The target was a PilZ domain-containing protein from Bacillales.

Target sequence: MIKNSNNIEFWKGQLFELQTADREIFFTQLIKNGDASLLIQRPVNRKNMFMPITSNLPITVYYYDDEQQGLYTFESNIELYQNRQVVMGKPSVDSIKKAERRRYFRVQVGVEMRLCLQSPDNSSEIEYTTLLTHDISGGGLSFLYPDKLVEKGDLVVGTLHLKTKNDQKKIGFNGKVVNMIKLQNKFFRISLEFIQMKEPVRADMIKFCMTKQIELRKKLKHYSI

Starting minibinder sequence: DEDDDDYLSDEDIDKALSVAEKAIKKGKSKEEIIKLGIESVDNDLNDDSEYILKVILILLQKK

Structure prediction before any mutation:
């Protein structure tokens, strides 16, 4: 993204997350840069349902910028043009801000994870367990296990093997157990919050989550490189 | 949250575990137990949610 001070062009296939005033979330991709507008695919929500679009509907747009390695946001308006094309207003360079988003949207995806548990009894023993995530975001993850395994407040260290259609990457993390929900048959859903995660690593997580969001939406065309 | 209906919820997991446990007690095959557990979920699951549930049902049977 970014060309000159007055004309922004996004990369072909740029992923966008759209949020309405009612806090509904939709996903889409750029089809084409116009002069004053961006032609996008008809946005879909997590239920794979098309966004209802009225004339000049205000939205907040989020996107990951590969060159700046961060999440960015701008305000826009979306409309359905000629009953076929979905467009949103092109932002000015000055209106684009780095997103200071407290909440990261989760994607339900099974990611291979190796979790290292420190014994609380001061023994130097470290146990490793290979698991599958239940969901993941830029801020944390959850997983299921048929035993308690950990307690709320525990500190853990782990690695994630992030796989998308076009890439794979291993990410190390520190985490804190923030929630445990008891399920049937002694299963627990254990939630971790990432702590002390360096921003380049968090950017990788956010990019992964946004990519998987698009990959999971059946009604979107995938503009891979 | 921000949960949606194609998301494998805690309630979905509990239902699947309960159905699978009953199938185990009836002596169903490993494959049938997984099939019954997955079918118990009312929502259409995407491939990742289905895979997650399959792994859970496999873990259940190893206990």
């Amino acid at each position: 993204m970014i060309k000159n001070s007055n004309n922004i062009e996004f990369w072909k296939g740029q992923l966008f997350e759209l949020q309405t005033a009612d806090r509904e979330i939709f996903f889409t991709q750029l089809i084409k840069n116009g002069d004053a507008s961006l032609l996008i695919q008809r946005p879909v929500n997590r239920k794979n349902m098309f966004m209802p679009i009225t004339s000049n509907l205000p939205i907040t747009v989020y996107y990951y910028d590969d060159e700046q390695q961060g999440l960015y946001t701008f305000e826009s308006n979306i409309e359905l043009y000629q009953n076929r094309q979905v467009v949103m207003g092109k932002p000015s360079v000055d209106s684009i801000k780095k997103a200071e988003r407290r909440r990261y949207f989760r994607v339900q995806v099974g990611v291979e994870m190796r979790l290292c548990l420190q014994s609380p009894d001061n023994s130097s023993e470290i146990e490793y367990t290979t698991l599958l995530t239940h969901d993941i975001s830029g801020g944390g993850l959850s997983f299921l296990y048929p035993d308690k395994l950990v307690e709320k407040g525990d500190l853990v260290v782990g690695t994630l093997h992030l796989k998308t259609k076009n890439d794979q990457k291993k990410i190390g993390f520190n985490g804190k157990v923030v929630n445990m929900i008891k399920l049937q048959n002694k299963f627990f859903r254990i939630s971790l919050e990432f702590i002390q995660m360096k921003e380049p690593v968090r950017a990788d997580m956010i990019k992964f989550c946004m990519t998987k969001q698009i990959e999971l939406r059946k009604k979107l065309k995938h503009y891979s490189i | 949250d921000e949960d949606d209906d194609d998301y494998l919820s805690d309630e979905d997991i509990d239902k699947a575990l309960s159905v699978a446990e009953k199938a185990i007690k009836k002596g169903k095959s490993k494959e049938e137990i997984i099939k019954l557990g997955i079918e118990s979920v009312d929502n259409d699951l995407n491939d990742d949610s289905e895979y997650i549930l399959k792994v859970i049902l496999i873990l259940l049977q190893k206990k």

All structures and outcomes described here were predicted computationally, and none was tested by experiment.

The D5Y/D48Y form of the binder was predicted to grip the target far less tightly than the starting design, the first reference. Binder Asp5 had formed a salt bridge with target Lys47, and Asp48 had rested against target Val109 and Leu216. The variant could not be placed reliably, so the effects of the two tyrosines remained unclear.

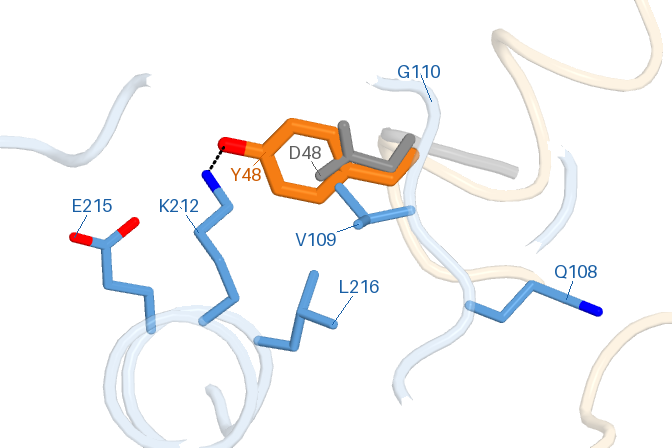
D48Y near target Val109 and Leu216, with the old side chain gray, the new one orange and target residues blue. Each close-up shows one of several predicted models, with close polar atoms joined by dashes; a bond that most other predictions lack is treated as absent in the text.

For the L8Q/D10E/L17H variant, the modelled interface bound far worse. In the reference, binder Leu8 made backbone hydrogen bonds to target Gln108 and His134, Asp10 paired with target Arg189, and Leu17 touched target Gln184 and Phe187. No dependable arrangement emerged, possibly because polar side chains replaced both leucines.

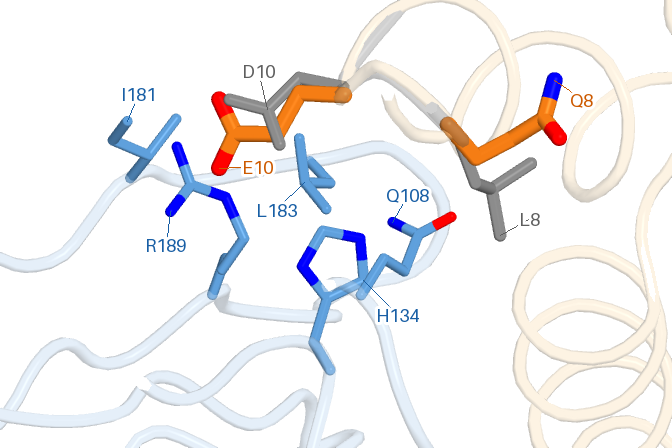
D10E and L8Q overlaid on the reference pose, near target Gln108, His134 and Arg189.

Predicted binding for D1P/Y7R/L17V showed a large loss relative to the reference. Proline removed the charge that had paired binder Asp1 with target Arg106, and arginine replaced the Tyr7 ring that had lain against target Gln108 and Asp135. The resulting complex was too uncertain to interpret.

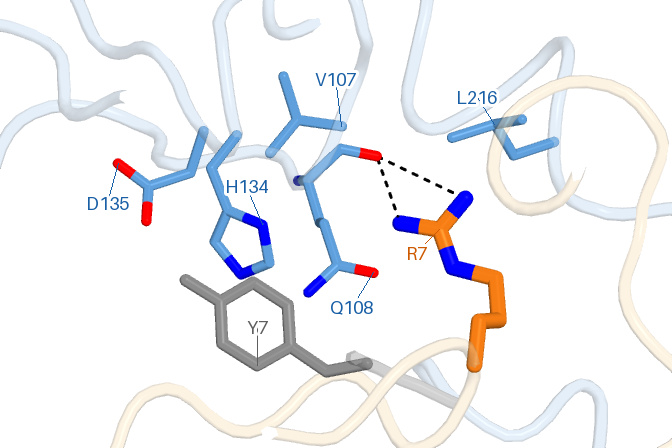
Y7R near target Gln108 and Asp135.

The D10N/L60F form was expected to hold the target less tightly. Binder Asn10 made a hydrogen bond to target Arg189 in place of the salt bridge, while Phe60 kept leucine's contacts with target Asn185 and Phe187. Binder Leu59 lost contact with that same Phe187, so either the missing charge or disturbed packing could have mattered.

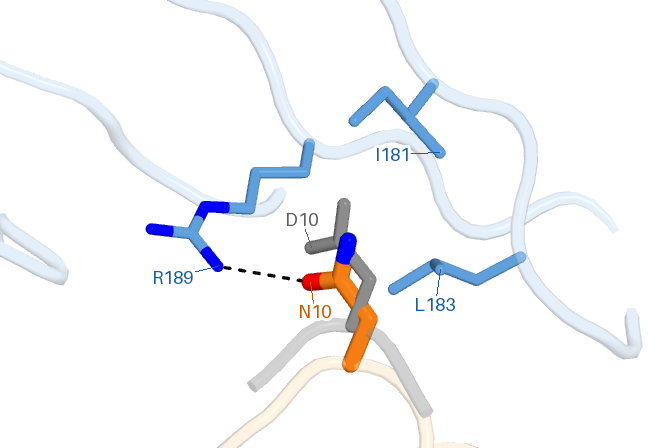
D10N near target Leu183 and Arg189.

With D3E/I56K, the computed interface bound far worse. Binder Asp3 had no lasting partner, whereas Ile56 had nestled against target Leu144 and Phe187. The variant found no reliable placement, plausibly because burying a charged lysine on this hydrophobic patch was costly.

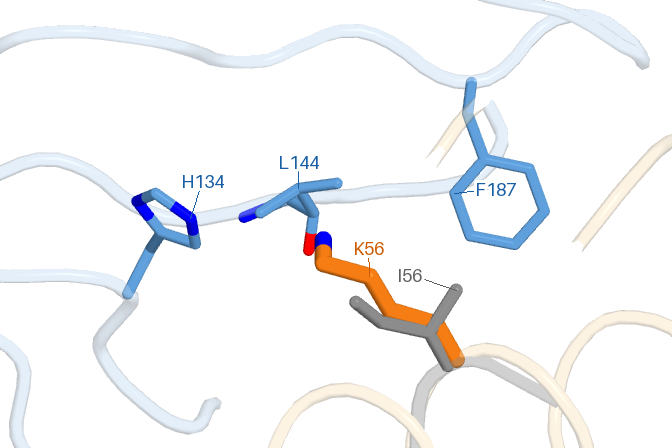
I56K overlaid on the reference pose, near target Leu144 and Phe187.

For E2K/I52L/L59I, the result was a loss in predicted binding. Binder Leu52 kept target Gly110 and His134 but exchanged Gln108 and Val109 for Leu132. Binder Ile59 retained its partners, and position 2 had little contact before or after. Side-chain branching may therefore have mattered even with hydrophobicity preserved.

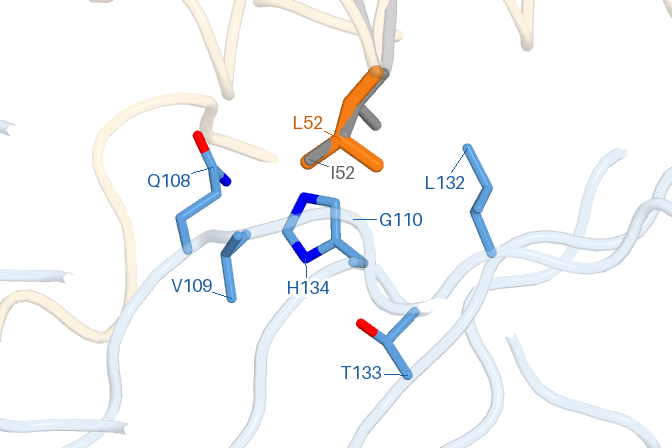
I52L near target Val109, Gly110, Leu132 and His134.

The I13V/D14N form was predicted to grip more tightly and became the reference. The smaller binder Val13 still touched target Leu144 but no longer reached Leu183. Binder Asn14, like aspartate, lay against target Leu183 and Gln184 and hydrogen bonded to the latter's backbone. An easier fit or reduced charge might have helped, but the contacts did not explain the gain.

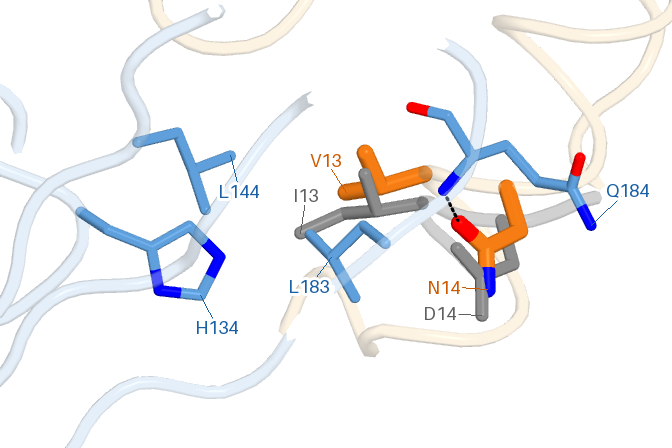
I13V and D14N near target Leu144, Leu183 and Gln184.

For D5Y/I58L, the modelled interface bound better, and both substitutions were carried forward. Binder Asp5 had only grazed target Lys47. Tyr5 instead lay against target Ile25, Phe27 and Arg106, hydrogen bonding to Glu17, Gln213 and the Arg106 backbone. Binder position 58 stayed off the interface. Tyrosine's ring and hydroxyl plausibly helped, although D5Y had fared badly alongside D48Y.

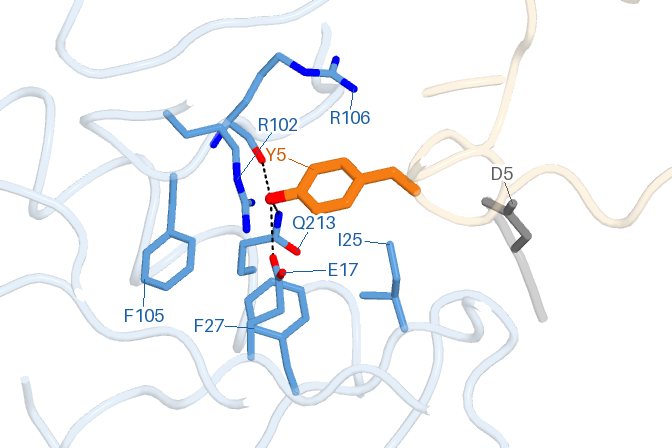
D5Y near target Glu17, Ile25, Phe27, Arg106 and Gln213, with the old binder overlaid on the new pose.

Computed binding for Y7F/D47E/E50R fell far below the reference. Lacking a hydroxyl, binder Phe7 still touched target Arg46 but lost the hydrogen bond to its backbone. Binder Tyr5 and Asp6 also lost polar links to target Arg106. Positions 47 and 50 of the binder had no persistent contacts, which suggested that the trouble lay in the N-terminal loop.

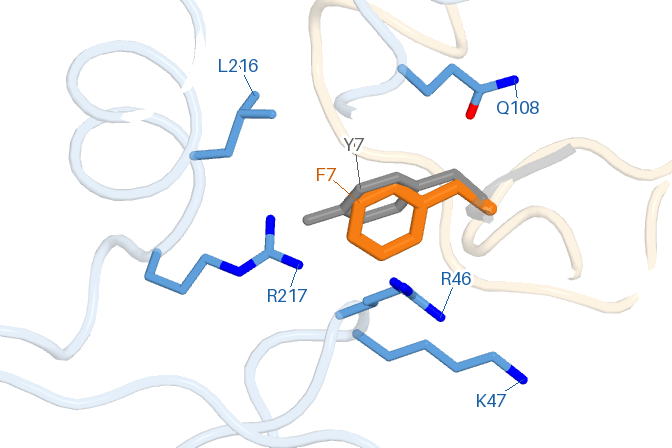
Y7F near target Arg46, Lys47 and Gln108.

The D3N/K62H form was predicted to hold on far less tightly. Neither binder position engaged the target consistently, before or after, so direct contacts offered no explanation. Elsewhere, binder Tyr5, Asp6 and Tyr7 lost polar interactions with target Arg106 or Arg46.

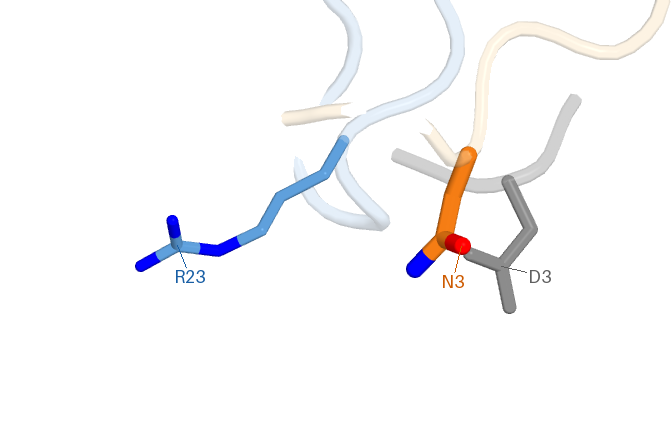
D3N with target Arg23.

For E2D/V13I, the interface was expected to bind worse. Binder position 2 remained unengaged, and the restored Ile13 touched target Leu144 just as valine had. Binder Asp4 lost its salt bridge to target Arg46, and Tyr5 left target Ile25, but neither change was clearly traceable to a substitution.

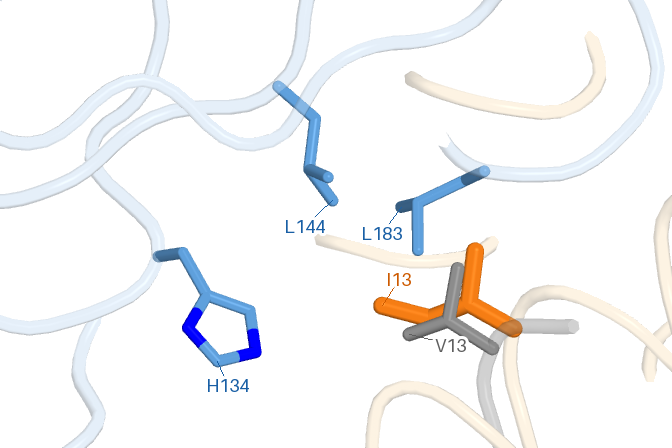
V13I near target His134, Leu144 and Leu183.

The E2D/V13I/D47E variant gave a loss in predicted binding. Binder Ile13 again met target Leu144, the exchanged acidic residues found no lasting partners, and binder Tyr5 let go of target Arg106. A preference for valine was possible, although V13I had not been separated from E2D.

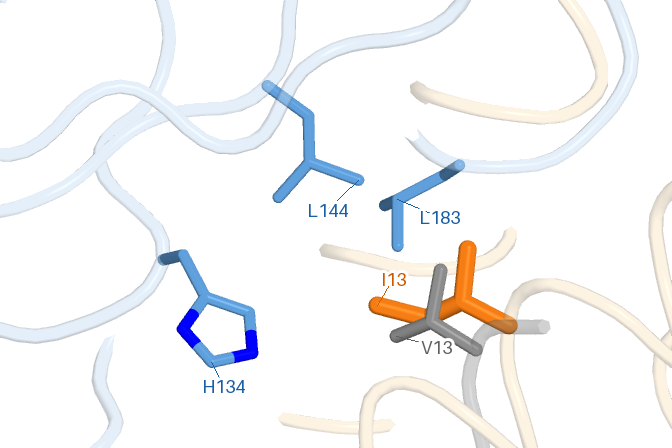
V13I with target Leu144 and Leu183.

The E50R/Y51I/K54H form gripped far less tightly in the prediction. Binder Tyr51 had leaned on target Leu132, which isoleucine scarcely reached, and neighbouring Ile52 lost target Val109. Binder positions 50 and 54 stayed out of regular contact, making the loss of the broad aromatic ring the likeliest cause.

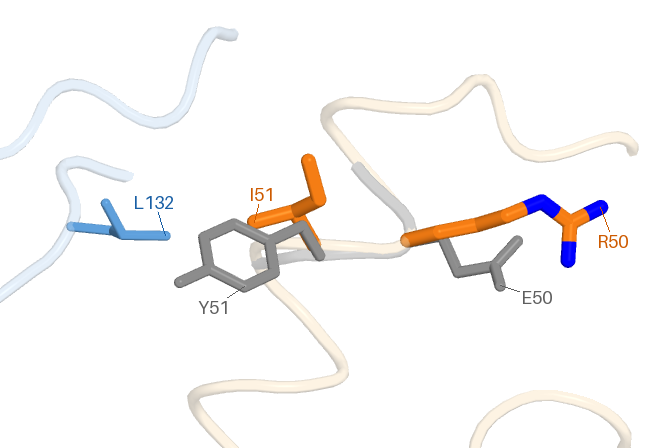
Y51I and E50R with target Leu132.

For D3N/D48Q, the modelled interface bound about as well, and the reference was kept. Binder Gln48 gave up aspartate's salt bridge with target Lys212 but kept Val109, reached Leu216 and hydrogen bonded to the Gly110 backbone. Binder Asn3 stayed unengaged, while Tyr5 and Asp6 lost polar links to target Arg106. Gains and losses may have cancelled.

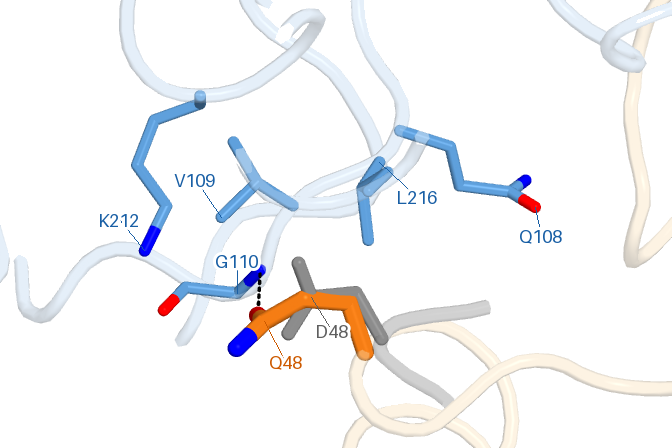
D48Q near target Val109, Gly110, Lys212 and Leu216.

Predicted binding for D3N/D6G/E50R showed a gain, making this variant the reference. Binder Gly6 surrendered the salt bridge to target Arg106, but the Asn3 backbone now hydrogen bonded to target Lys47. Binder Asp4 gained a salt bridge with target Arg217, and Tyr5 moved from target Ile25 and Arg106 to Lys47. Glycine's flexibility may have let the loop resettle, since the other two substitutions had appeared earlier without a gain.

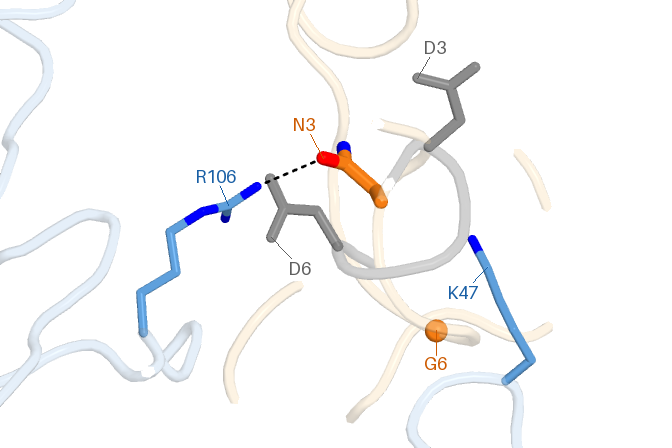
D6G and D3N near target Lys47 and Arg106, with the old binder overlaid on the new pose.

The Y7F/Y51I form was computed to grip far less tightly. Binder Phe7 stayed against target Gln108 and Leu216 but lost Val107 and the hydrogen bond to the Gln108 backbone. Binder Ile51 only brushed target Leu132. Removing either tyrosine could have contributed.

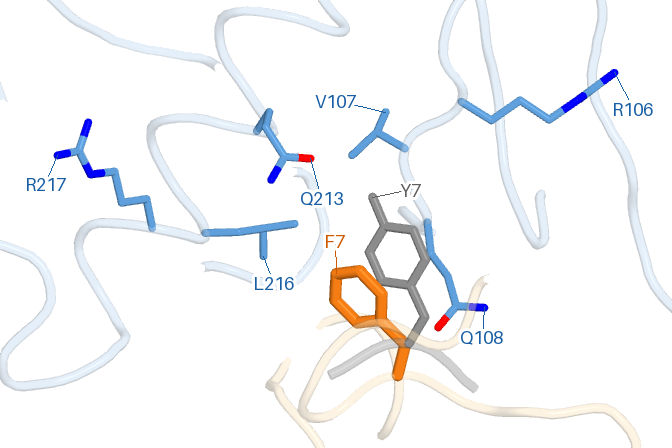
Y7F near target Val107, Gln108 and Leu216.

With Y51I/K54H, the predicted interface bound far worse. Contact between binder position 51 and target Leu132 again dwindled, position 54 had no regular partner, and binder Asp4 lost its pairing with target Arg217. Binder Tyr7 was retained here, strengthening the inference that Tyr51 mattered.

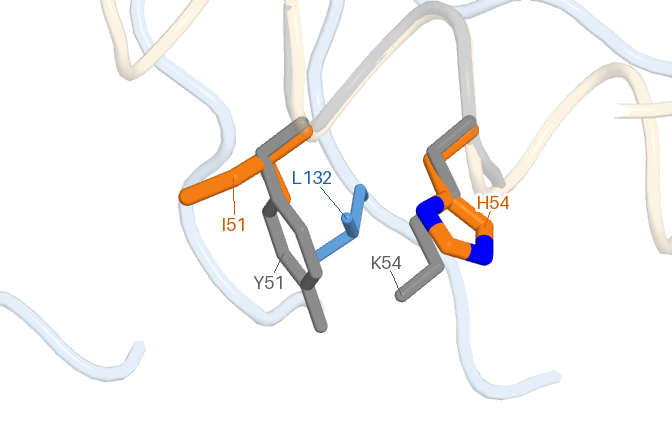
Y51I and K54H with target Leu132.

For E2D/V13I/Y51I, the result was a large loss in computed binding. Binder Asp2 gained a backbone hydrogen bond to target Arg46, and Ile13 added target Leu183. These apparently could not offset Ile51's poor reach to target Leu132 and the loss of binder Leu8's packing against target His134.

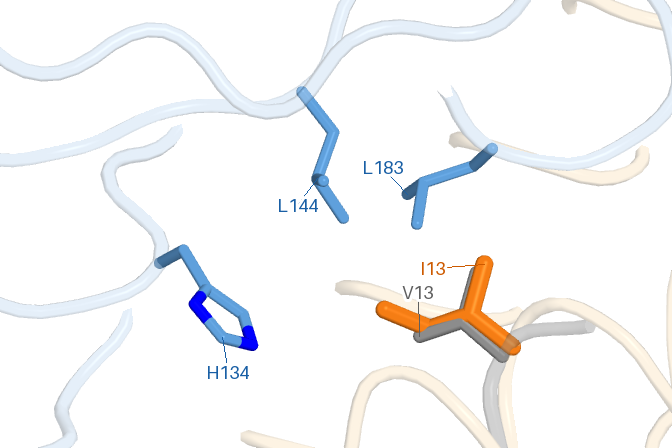
V13I beside target His134, Leu144 and Leu183.

The best design overall carried D3N/D5Y/D6G/I13V/D14N/E50R/I58L. It was predicted to bind far better than the start, with a confidently modelled interface.

Its sequence: DENDYGYLSDEDVNKALSVAEKAIKKGKSKEEIIKLGIESVDNDLNDDSRYILKVILLLLQKK

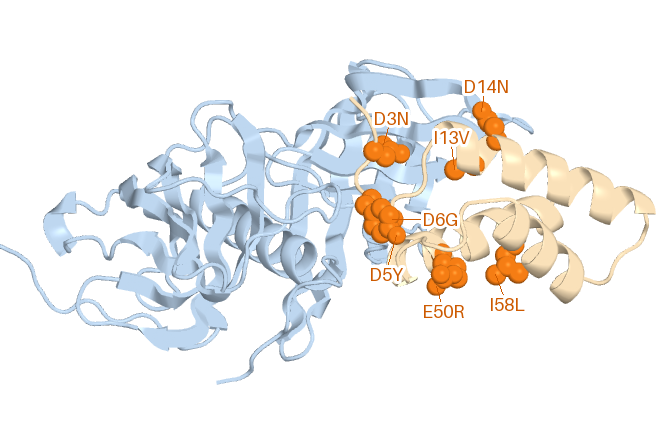
The final complex, with the target pale blue, the binder pale orange and side chains differing from the start as orange spheres.

The predictions favored a hydrophobic helical face on the binder. Tyr51 and Val55 covered target Leu132, while branched Ile52 fitted target Val109, Gly110 and His134. Binder Val13, Leu17, Ile56, Leu59 and Leu60 covered the patch around target Leu144 and Phe187. Polar binder residues complemented this face: acidic Asp10 paired with target Arg189, Asn14 hydrogen bonded to the target Gln184 backbone, and Glu21 and Ser49 to target Asn185 and Gln108, respectively.

In the binder's N-terminal loop, the favored combination was acidic Asp4 for target Arg46 and Arg217, aromatic Tyr5 against target Lys47 and Asn48, flexible Gly6, and hydroxyl-bearing Tyr7 at target Gln108, with Leu8 on target His134.

The predictions disfavored variants that replaced binder Tyr7 or Tyr51, put a charge at position 56, neutralized Asp10, made Leu8 and Leu17 polar, or altered the branching at positions 52 and 59. Because every variant combined substitutions, each of these single-position preferences remained an inference.